The starting design is a 71-residue minibinder set against an MftR C-terminal domain-containing protein from Actinomycetes.

Target: MQAALRILDAELTAMTAGLAASGDPDSAIAGYRRFGELIDATPSLRAYQSDTMDRFVTVAAELLAERVGLSPGDPEPQIAAAALLGLWRVQFQSLRRHLATTSDPAKLHNEVTTDVRRAARLIENGLTSSWPS

Starting design: RLRRYARRFEDFDPEDQKDPDELIRALRRGEEKFRRAFREENLSDEEAIALLLLLLSLINGKLYRFFLRNR

Predicted starting complex, target first:
């Protein structure tokens, strides 16, 4: 969990730092928001993103299942893998949502981080209760 | 070690990025190289999952840069 959160935070920090360094942060924020809309409107890009997520979830489920002596097809590694990689999707969707309501990169970073940490806490509580340590 | 993989993947972007289908093909080639190296390393499960998240982020960044170039 912690390595995943560190990677997501580092990537968010790099993105928001780029926005803050822009001479016109409002325009940069609008551009990134439009980028998200373009992906949603482009079937080949949506399909690529969905396929990539599914393939990466499969890899993560194999790793987690081997760690605890389960089959990759068992529900525990399946849901754990999907949930952990789903944090990326949570961050991306949170970013798009908050871009609609703020033009301050630091405020944006804080709001997205809050959403991701809420999701991570939920996953961690569920996995800790069900997952053999 | 994660940064070495990030640098290799970032080198895929410069010259073929004229349309979305060519971009997608280039990204899949880079991903295949990345996943092959991933299987050949003795990464911990935590490191491997973090690397997958990093790769998702890098792919999204390349899509964004393509968008900016073709505005």
């Amino acid at each position: 969990m912690q390595a995943a959160l560190r990677i997501l935070d580092a990537e968010l920090t790099a993105m928001t730092a780029g926005l803050a360094a822009s001479g016109d942060p409002d325009s940069a924020i609008a551009g990134y928001r439009r980028f998200g809309e373009l992906i949603d409107a482009t079937p080949s890009l949506r399909a690529y993103q969905s396929d990539t997520m599914d393939r990466f979830v499969t890899v993560a489920a194999e790793l987690l299942a081997e760690r605890v002596g389960l089959s990759p097809g068992d529900p525990e590694p399946q849901i754990a893998a999907a949930a952990l990689l789903g944090l990326w999707r949570v961050q991306f969707q949170s970013l798009r949502r908050h871009l609609a309501t703020t033009s301050d990169p630091a405020k944006l970073h804080n709001e997205v981080t809050t959403d991701v940490r809420r999701a991570a806490r939920l996953i961690e509580n569920g996995l800790t209760s069900s997952w053999p340590s | 070690r994660l940064r070495r993989y990030a640098r290799r993947f970032e080198d895929f972007d410069p010259e073929d990025q004229k349309d979305p289908d060519e971009l997608i093909r280039a990204l899949r080639r880079g991903e295949e190289k990345f996943r092959r190296a991933f299987r050949e390393e003795n990464l911990s499960d935590e490191e491997a999952i973090a690397l997958l998240l990093l790769l998702l982020s890098l792919i999204n960044g390349k899509l964004y840069r393509f968008f900016l170039r073709n505005r």

The binder's third helix lies along a largely hydrophobic surface, running from target A3 past F56 and W88 to F35. Its second helix covers target Y48 and forms salt bridges with target D51 and R55. However plausible they look, all structures and binding effects here are predictions, not measurements. Each step alters the baseline, the best design so far, and substituted positions always belong to the binder.

## Step 1: positions 39 and 63

The substitutions are R to K at position 39, which has no steady contact, and L to M at position 63, which rests on target F35. As a result, predicted affinity is neither gained nor lost. Binder K39 stays unengaged, while M63 adds target I39 without evident benefit.

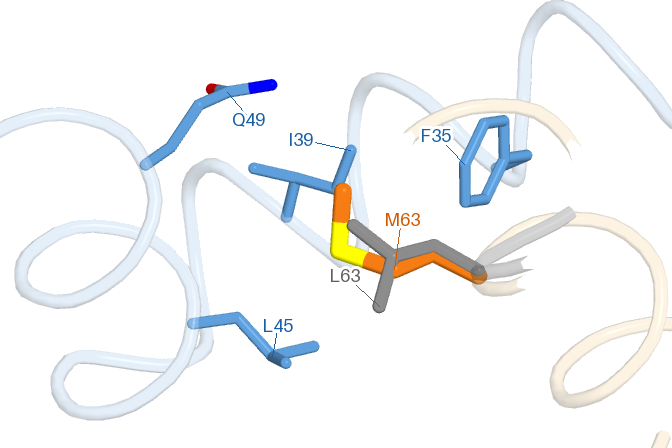
L to M at position 63 beside target F35 and I39, with the old side chain gray, the new one orange and target residues blue. In every panel, a dashed line is a polar contact in that particular model; the text follows the consensus of the predictions, so the two can differ.

## Step 2: positions 27, 52 and 59

This step makes L to T at position 27, L to I at position 52 and I to Q at position 59. Positions 27 and 59 touch target Y48, and position 52 touches target F56 and V59. Per the model, the set probably lowers affinity. No reliable bound arrangement emerges, so the idea that target Y48 misses its hydrophobic neighbors is only a guess.

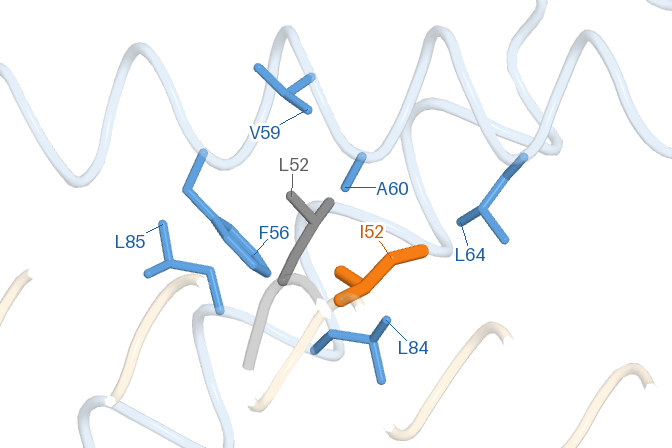
L to I at position 52, with target F56, V59 and L85.

## Step 3: positions 52, 53 and 60

L to R at position 52 comes with L to A at position 53 and N to F at position 60. The leucines cover target F56, V59, A4, L85 and W88; the asparagine hydrogen-bonds to target Y32 and touches F35 and W88. This variant is predicted to be a far weaker binder than the baseline. Its placement is uncertain, but burying a charge, hollowing out the packing and adding a bulky ring are all plausible costs.

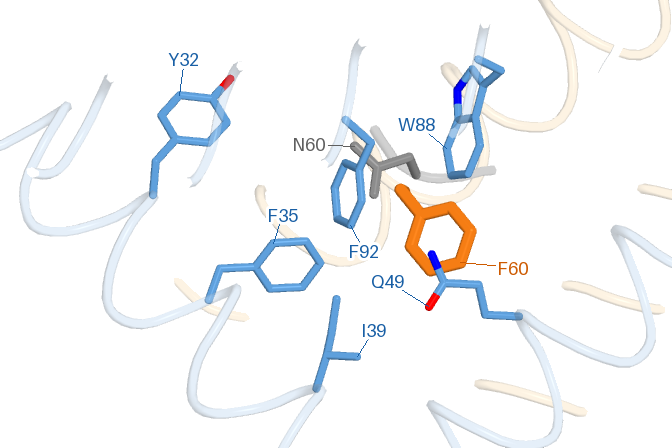
N to F at position 60, with target Y32, F35 and W88.

## Step 4: positions 35 and 45

R to L at position 35 replaces a positive charge near target R55, and D to E at position 45 lengthens a side chain lying against target L63 and R67. With this pair, predicted affinity is gained. Binder L35 meets target F56, and E45 touches target L64 and R67. Trading charge repulsion for hydrophobic packing is a likely reason, though neither substitution is tested alone. Both enter the baseline.

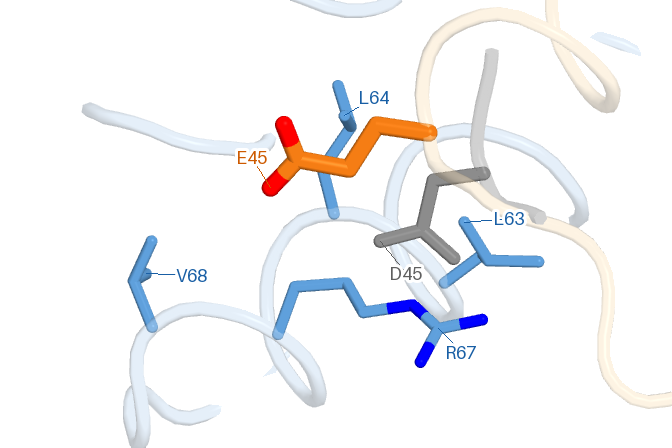
D to E at position 45, with target L63, L64 and R67.

## Step 5: positions 31 and 64

Next come E to D at position 31 and Y to W at position 64. The glutamate hydrogen-bonds to target Y48 and pairs with R55; the tyrosine sits on target Y32 and F35. The model suggests that affinity drops. Binder D31 keeps the salt bridge but loses target Y48, and W64 adds target G31. Binder I24 and L27 also lose contacts, so the second helix may sit less snugly.

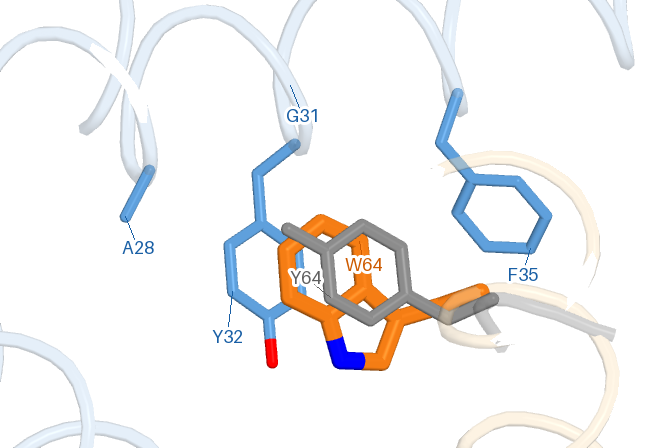
Y to W at position 64, with target G31, Y32 and F35.

## Step 6: positions 44, 64 and 67

The substitutions are S to L at position 44, which grazes target R67; Y to K at position 64, on target Y32 and F35; and F to W at position 67, on target R34, F35 and L38. The variant is a weaker binder than the baseline in the prediction. Binder L44 finds no lasting partner, K64 keeps the tyrosine's neighbors, and W67 shifts toward target T42 and L45. Lysine may be a poor stand-in for a ring against aromatic residues.

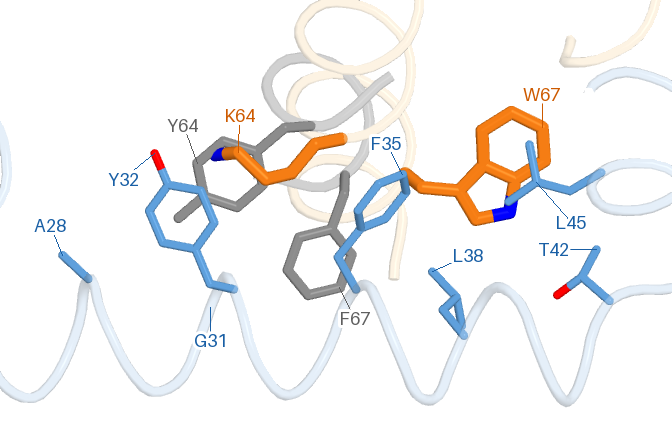
F to W at position 67 and Y to K at position 64, with target Y32, F35 and L38.

## Step 7: positions 35, 59 and 60

L to W at position 35 and I to R at position 59 alter residues touching target F56, the latter also Y48. N to T at position 60 alters one contacting target Y32, F35 and W88. As a result, computed affinity stays about level, and the baseline stands. Binder W35 adds target V59, while T60 trades the Y32 hydrogen bond and W88 for target F92. Binder R59 hydrogen-bonds to target Y48 but approaches the positive R55, so gains and costs may cancel.

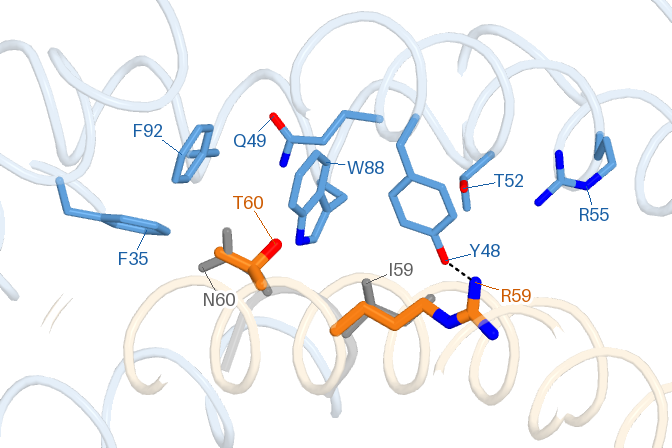
N to T at position 60 and I to R at position 59, with target F35, Y48, R55 and F92.

## Step 8: positions 46, 53 and 55

This step makes E to D at position 46, hydrogen-bonded to the backbone of target A3; L to I at position 53, among target A4, L8, L85 and W88; and L to K at position 55, on target F56. Per the model, the set probably boosts affinity greatly. Binder D46 now bonds to the backbone of target M1, Q2 and A3. Binder I53 keeps its neighbors except target L85, and K55 still meets target F56. The short carboxylate plausibly caps the target's first helix, whose exposed amides suit a negative charge, but credit cannot be separated. All three are carried forward.

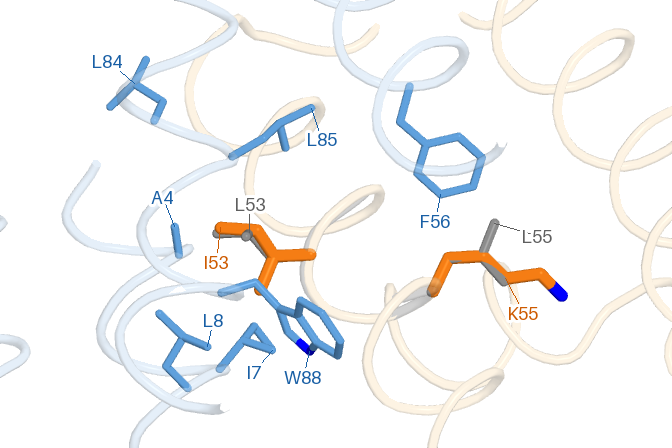
L to I at position 53 and L to K at position 55, with target A4, L8, F56 and W88.

## Step 9: positions 4, 43 and 63

R to P at position 4, which has no steady contact, joins L to A at position 43, whose backbone bonds to target R67, and L to M at position 63, on target F35 and Q49. The variant is predicted to bind much like the baseline and is not kept. Binder P4 stays unengaged, and A43 retains the bond, which needs no particular side chain. Binder M63 adds target I39, L45 and Y48, again without evident benefit.

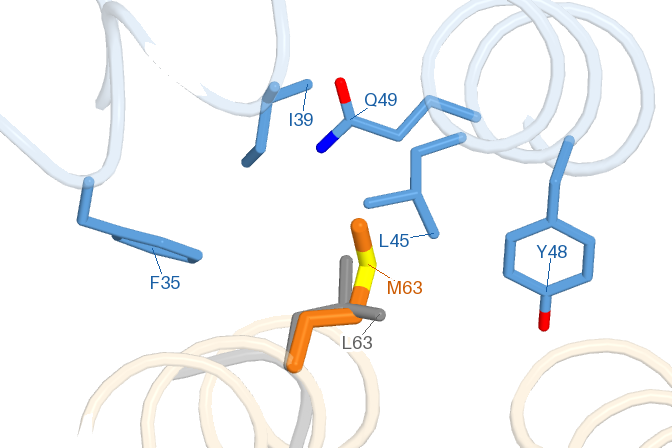
L to M at position 63, with target F35, I39 and Q49.

## Step 10: positions 49, 53 and 56

The substitutions are I to V at position 49, on target L84; I to A at position 53, on target A4, L8 and W88; and L to Q at position 56, on target M53, F56 and W88. As a result, predicted affinity is lost. Binder V49 keeps its partner, but A53 only brushes the target and Q56 loses target M53. The hydrophobic center is probably left underfilled and too polar.

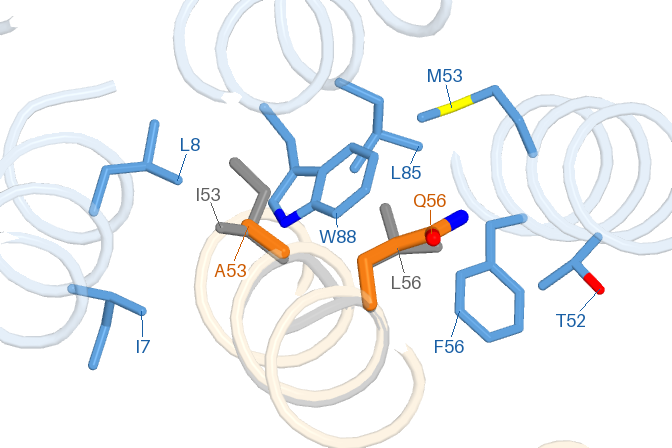
L to Q at position 56 and I to A at position 53, with target L8, M53, F56 and W88.

## Step 11: positions 38, 64 and 67

F to S at position 38, Y to G at position 64 and F to H at position 67 replace rings resting on target V59 and L63, Y32 and F35, and F35 and L38, respectively. According to the model, affinity probably falls sharply. Binder S38 loses touch and G64 hardly reaches target F35, while H67 keeps its partners and adds target R34. Lost hydrophobic coverage is the likely cost.

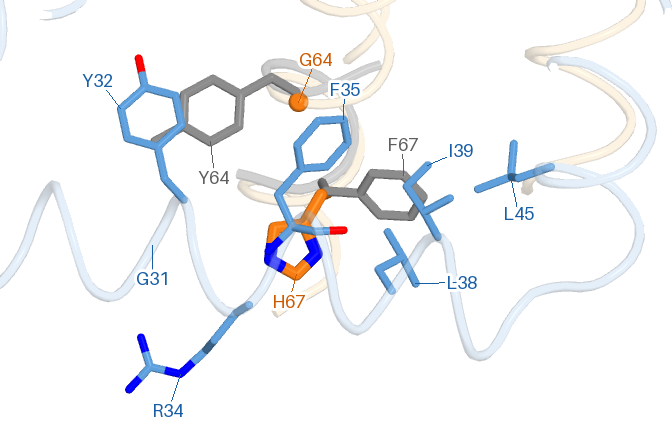
F to H at position 67 and Y to G at position 64, with target Y32, F35 and L38.

## Step 12: positions 31 and 41

E to N at position 31 alters a residue bonded to target T52 and paired with R55; E to A at position 41 alters one without steady contacts. The variant is expected to be a weaker binder than the baseline. Binder A41 remains unengaged, and N31 hydrogen-bonds to target Y48 and T52 but loses the salt bridge. Together with step 5, this suggests that position 31 needs both glutamate's charge and its reach.

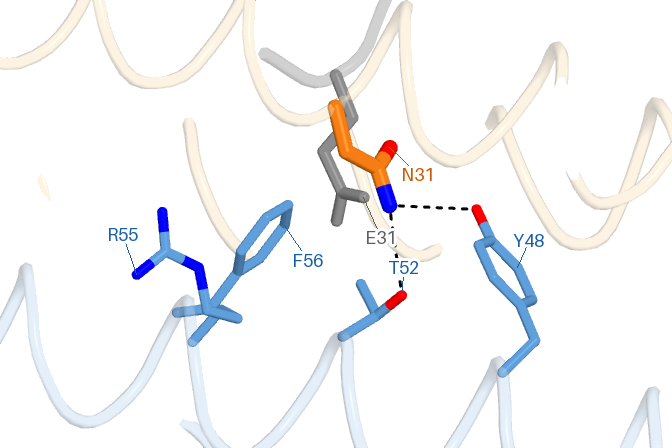
E to N at position 31, with target Y48, T52 and R55.

## Step 13: positions 35 and 67

The pair is L to G at position 35, on target F56 and V59, and F to K at position 67, on target F35 and L38. With these substitutions, much predicted affinity is lost. Binder G35 makes no steady contact, and glycine may loosen its helix. Binder K67 keeps its neighbors but brings a positive charge near target R34, probably another cost.

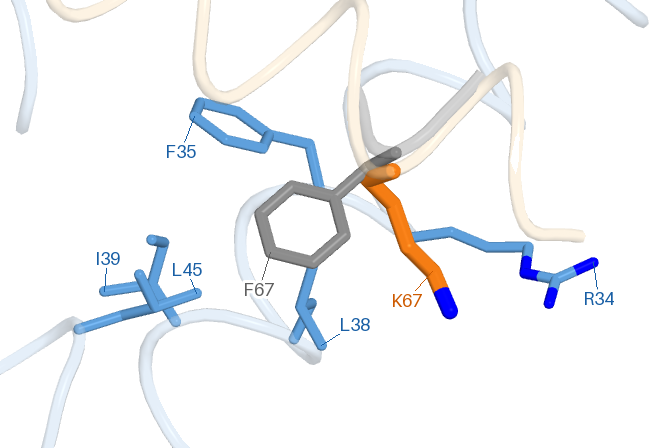
F to K at position 67, with target R34, F35 and L38.

## Step 14: positions 55 and 67

K to F at position 55 changes a residue touching target F56, and F to W at position 67 enlarges the ring on target F35 and L38. Per the model, the pair probably lowers affinity a great deal. Binder F55 still meets target F56, and W67 adds target G31 and R34. Crowding is possible, but the contacts do not explain the drop.

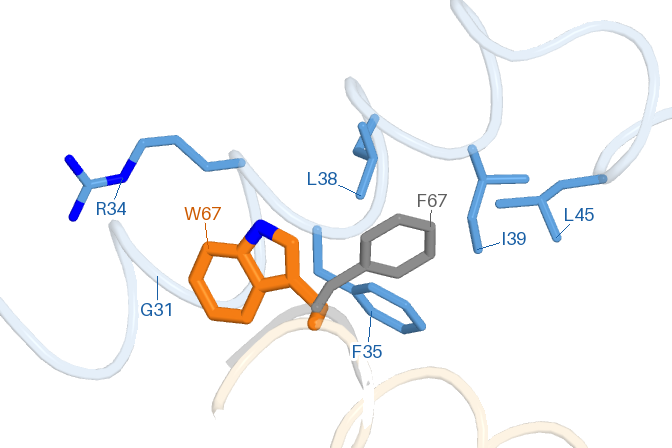
F to W at position 67, with target G31, R34, F35 and L38.

## Step 15: positions 20, 35 and 67

This step makes P to E at position 20, on target T42 and L45; L to K at position 35, on target F56 and V59; and F to Y at position 67, on target F35 and L38. The variant is modelled as a far weaker binder than the baseline. Binder E20 only skims the target, and Y67 adds target L45. Binder K35 pairs with target E62 but leaves F56. Charges seem poor replacements for these hydrophobic contacts.

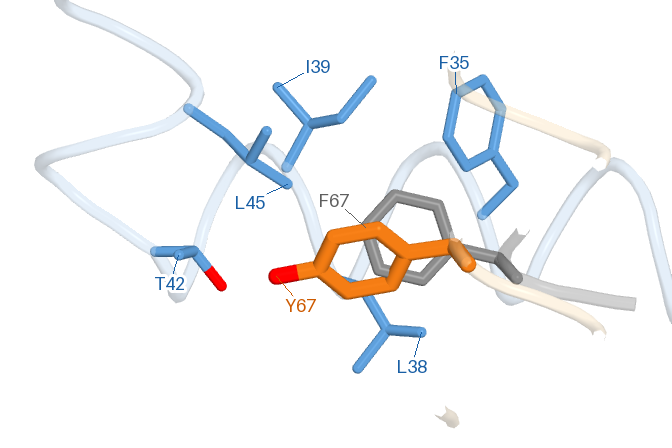
F to Y at position 67, with target F35, L38 and L45.

## Step 16: positions 20, 54 and 63

P to V at position 20, on target T42 and L45, comes with L to M at position 54, on target I7, and L to M at position 63, on target F35 and Q49. As a result, predicted affinity is gained. Binder V20 keeps target L45, M54 keeps I7, and M63 adds I39, while binder S57 gains a hydrogen bond to target E11. Since M63 appears in level outcomes earlier, the other substitutions may matter, but none is isolated. All three are kept.

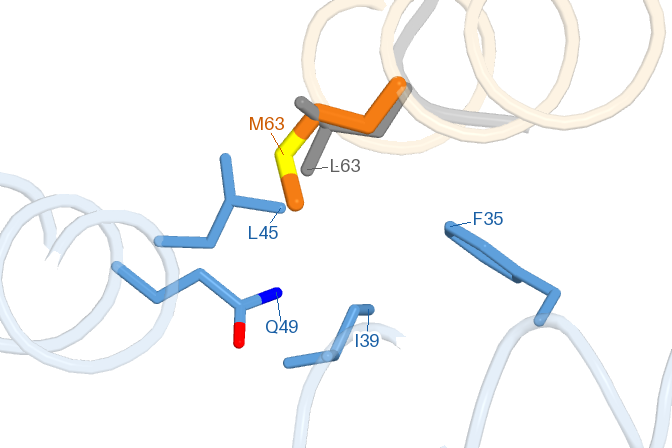
L to M at position 63, with target F35, I39 and Q49.

## The final design

The step 16 design is the best overall. It combines the substitutions of steps 4, 8 and 16 and is predicted to bind far better than the start, with a confidently modelled interface.

Final design: RLRRYARRFEDFDPEDQKDVDELIRALRRGEEKFLRAFREENLSEDEAIALLIMKLSLINGKMYRFFLRNR

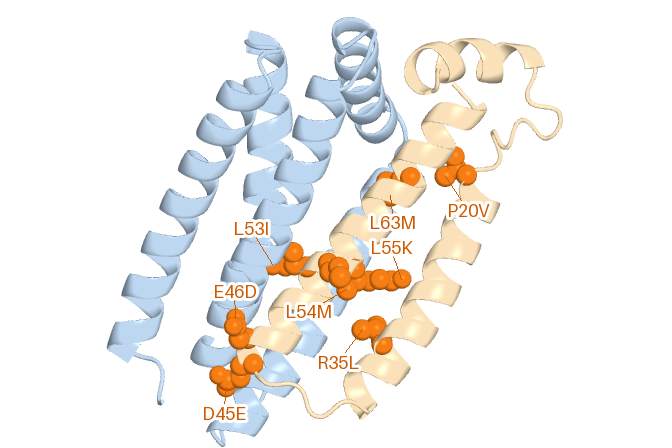
The final complex, with the target pale blue, the binder pale orange and side chains that differ from the start as orange spheres.

## What the target wants

The predictions favor a well-filled hydrophobic center, with leucine or isoleucine at binder positions 52, 53 and 56 against target L8, F56, L85 and W88. They also favor hydrophobic residues at positions 35 and 38, over target V59, and at 24 and 27, beside target Y48. Around target F35, the preferred arrangement is tyrosine at position 64 and phenylalanine at 67, with leucine or methionine at 63.

The favored polar anchors are aspartate at position 46, facing the start of the target's first helix, glutamate at 31, paired with target R55, and serine at 57, bonded to target E11 and W88. Lysine at position 55 belongs to the largest predicted gain.

Because substitutions come in groups, the cautions are inferences. The predictions argue against shrinking central side chains, making them polar, or placing positive charge at positions 35 and 67, near target R55 and R34. Extra bulk is no sure help either: every variant that replaces binder F67 fares worse, even when it adds contacts.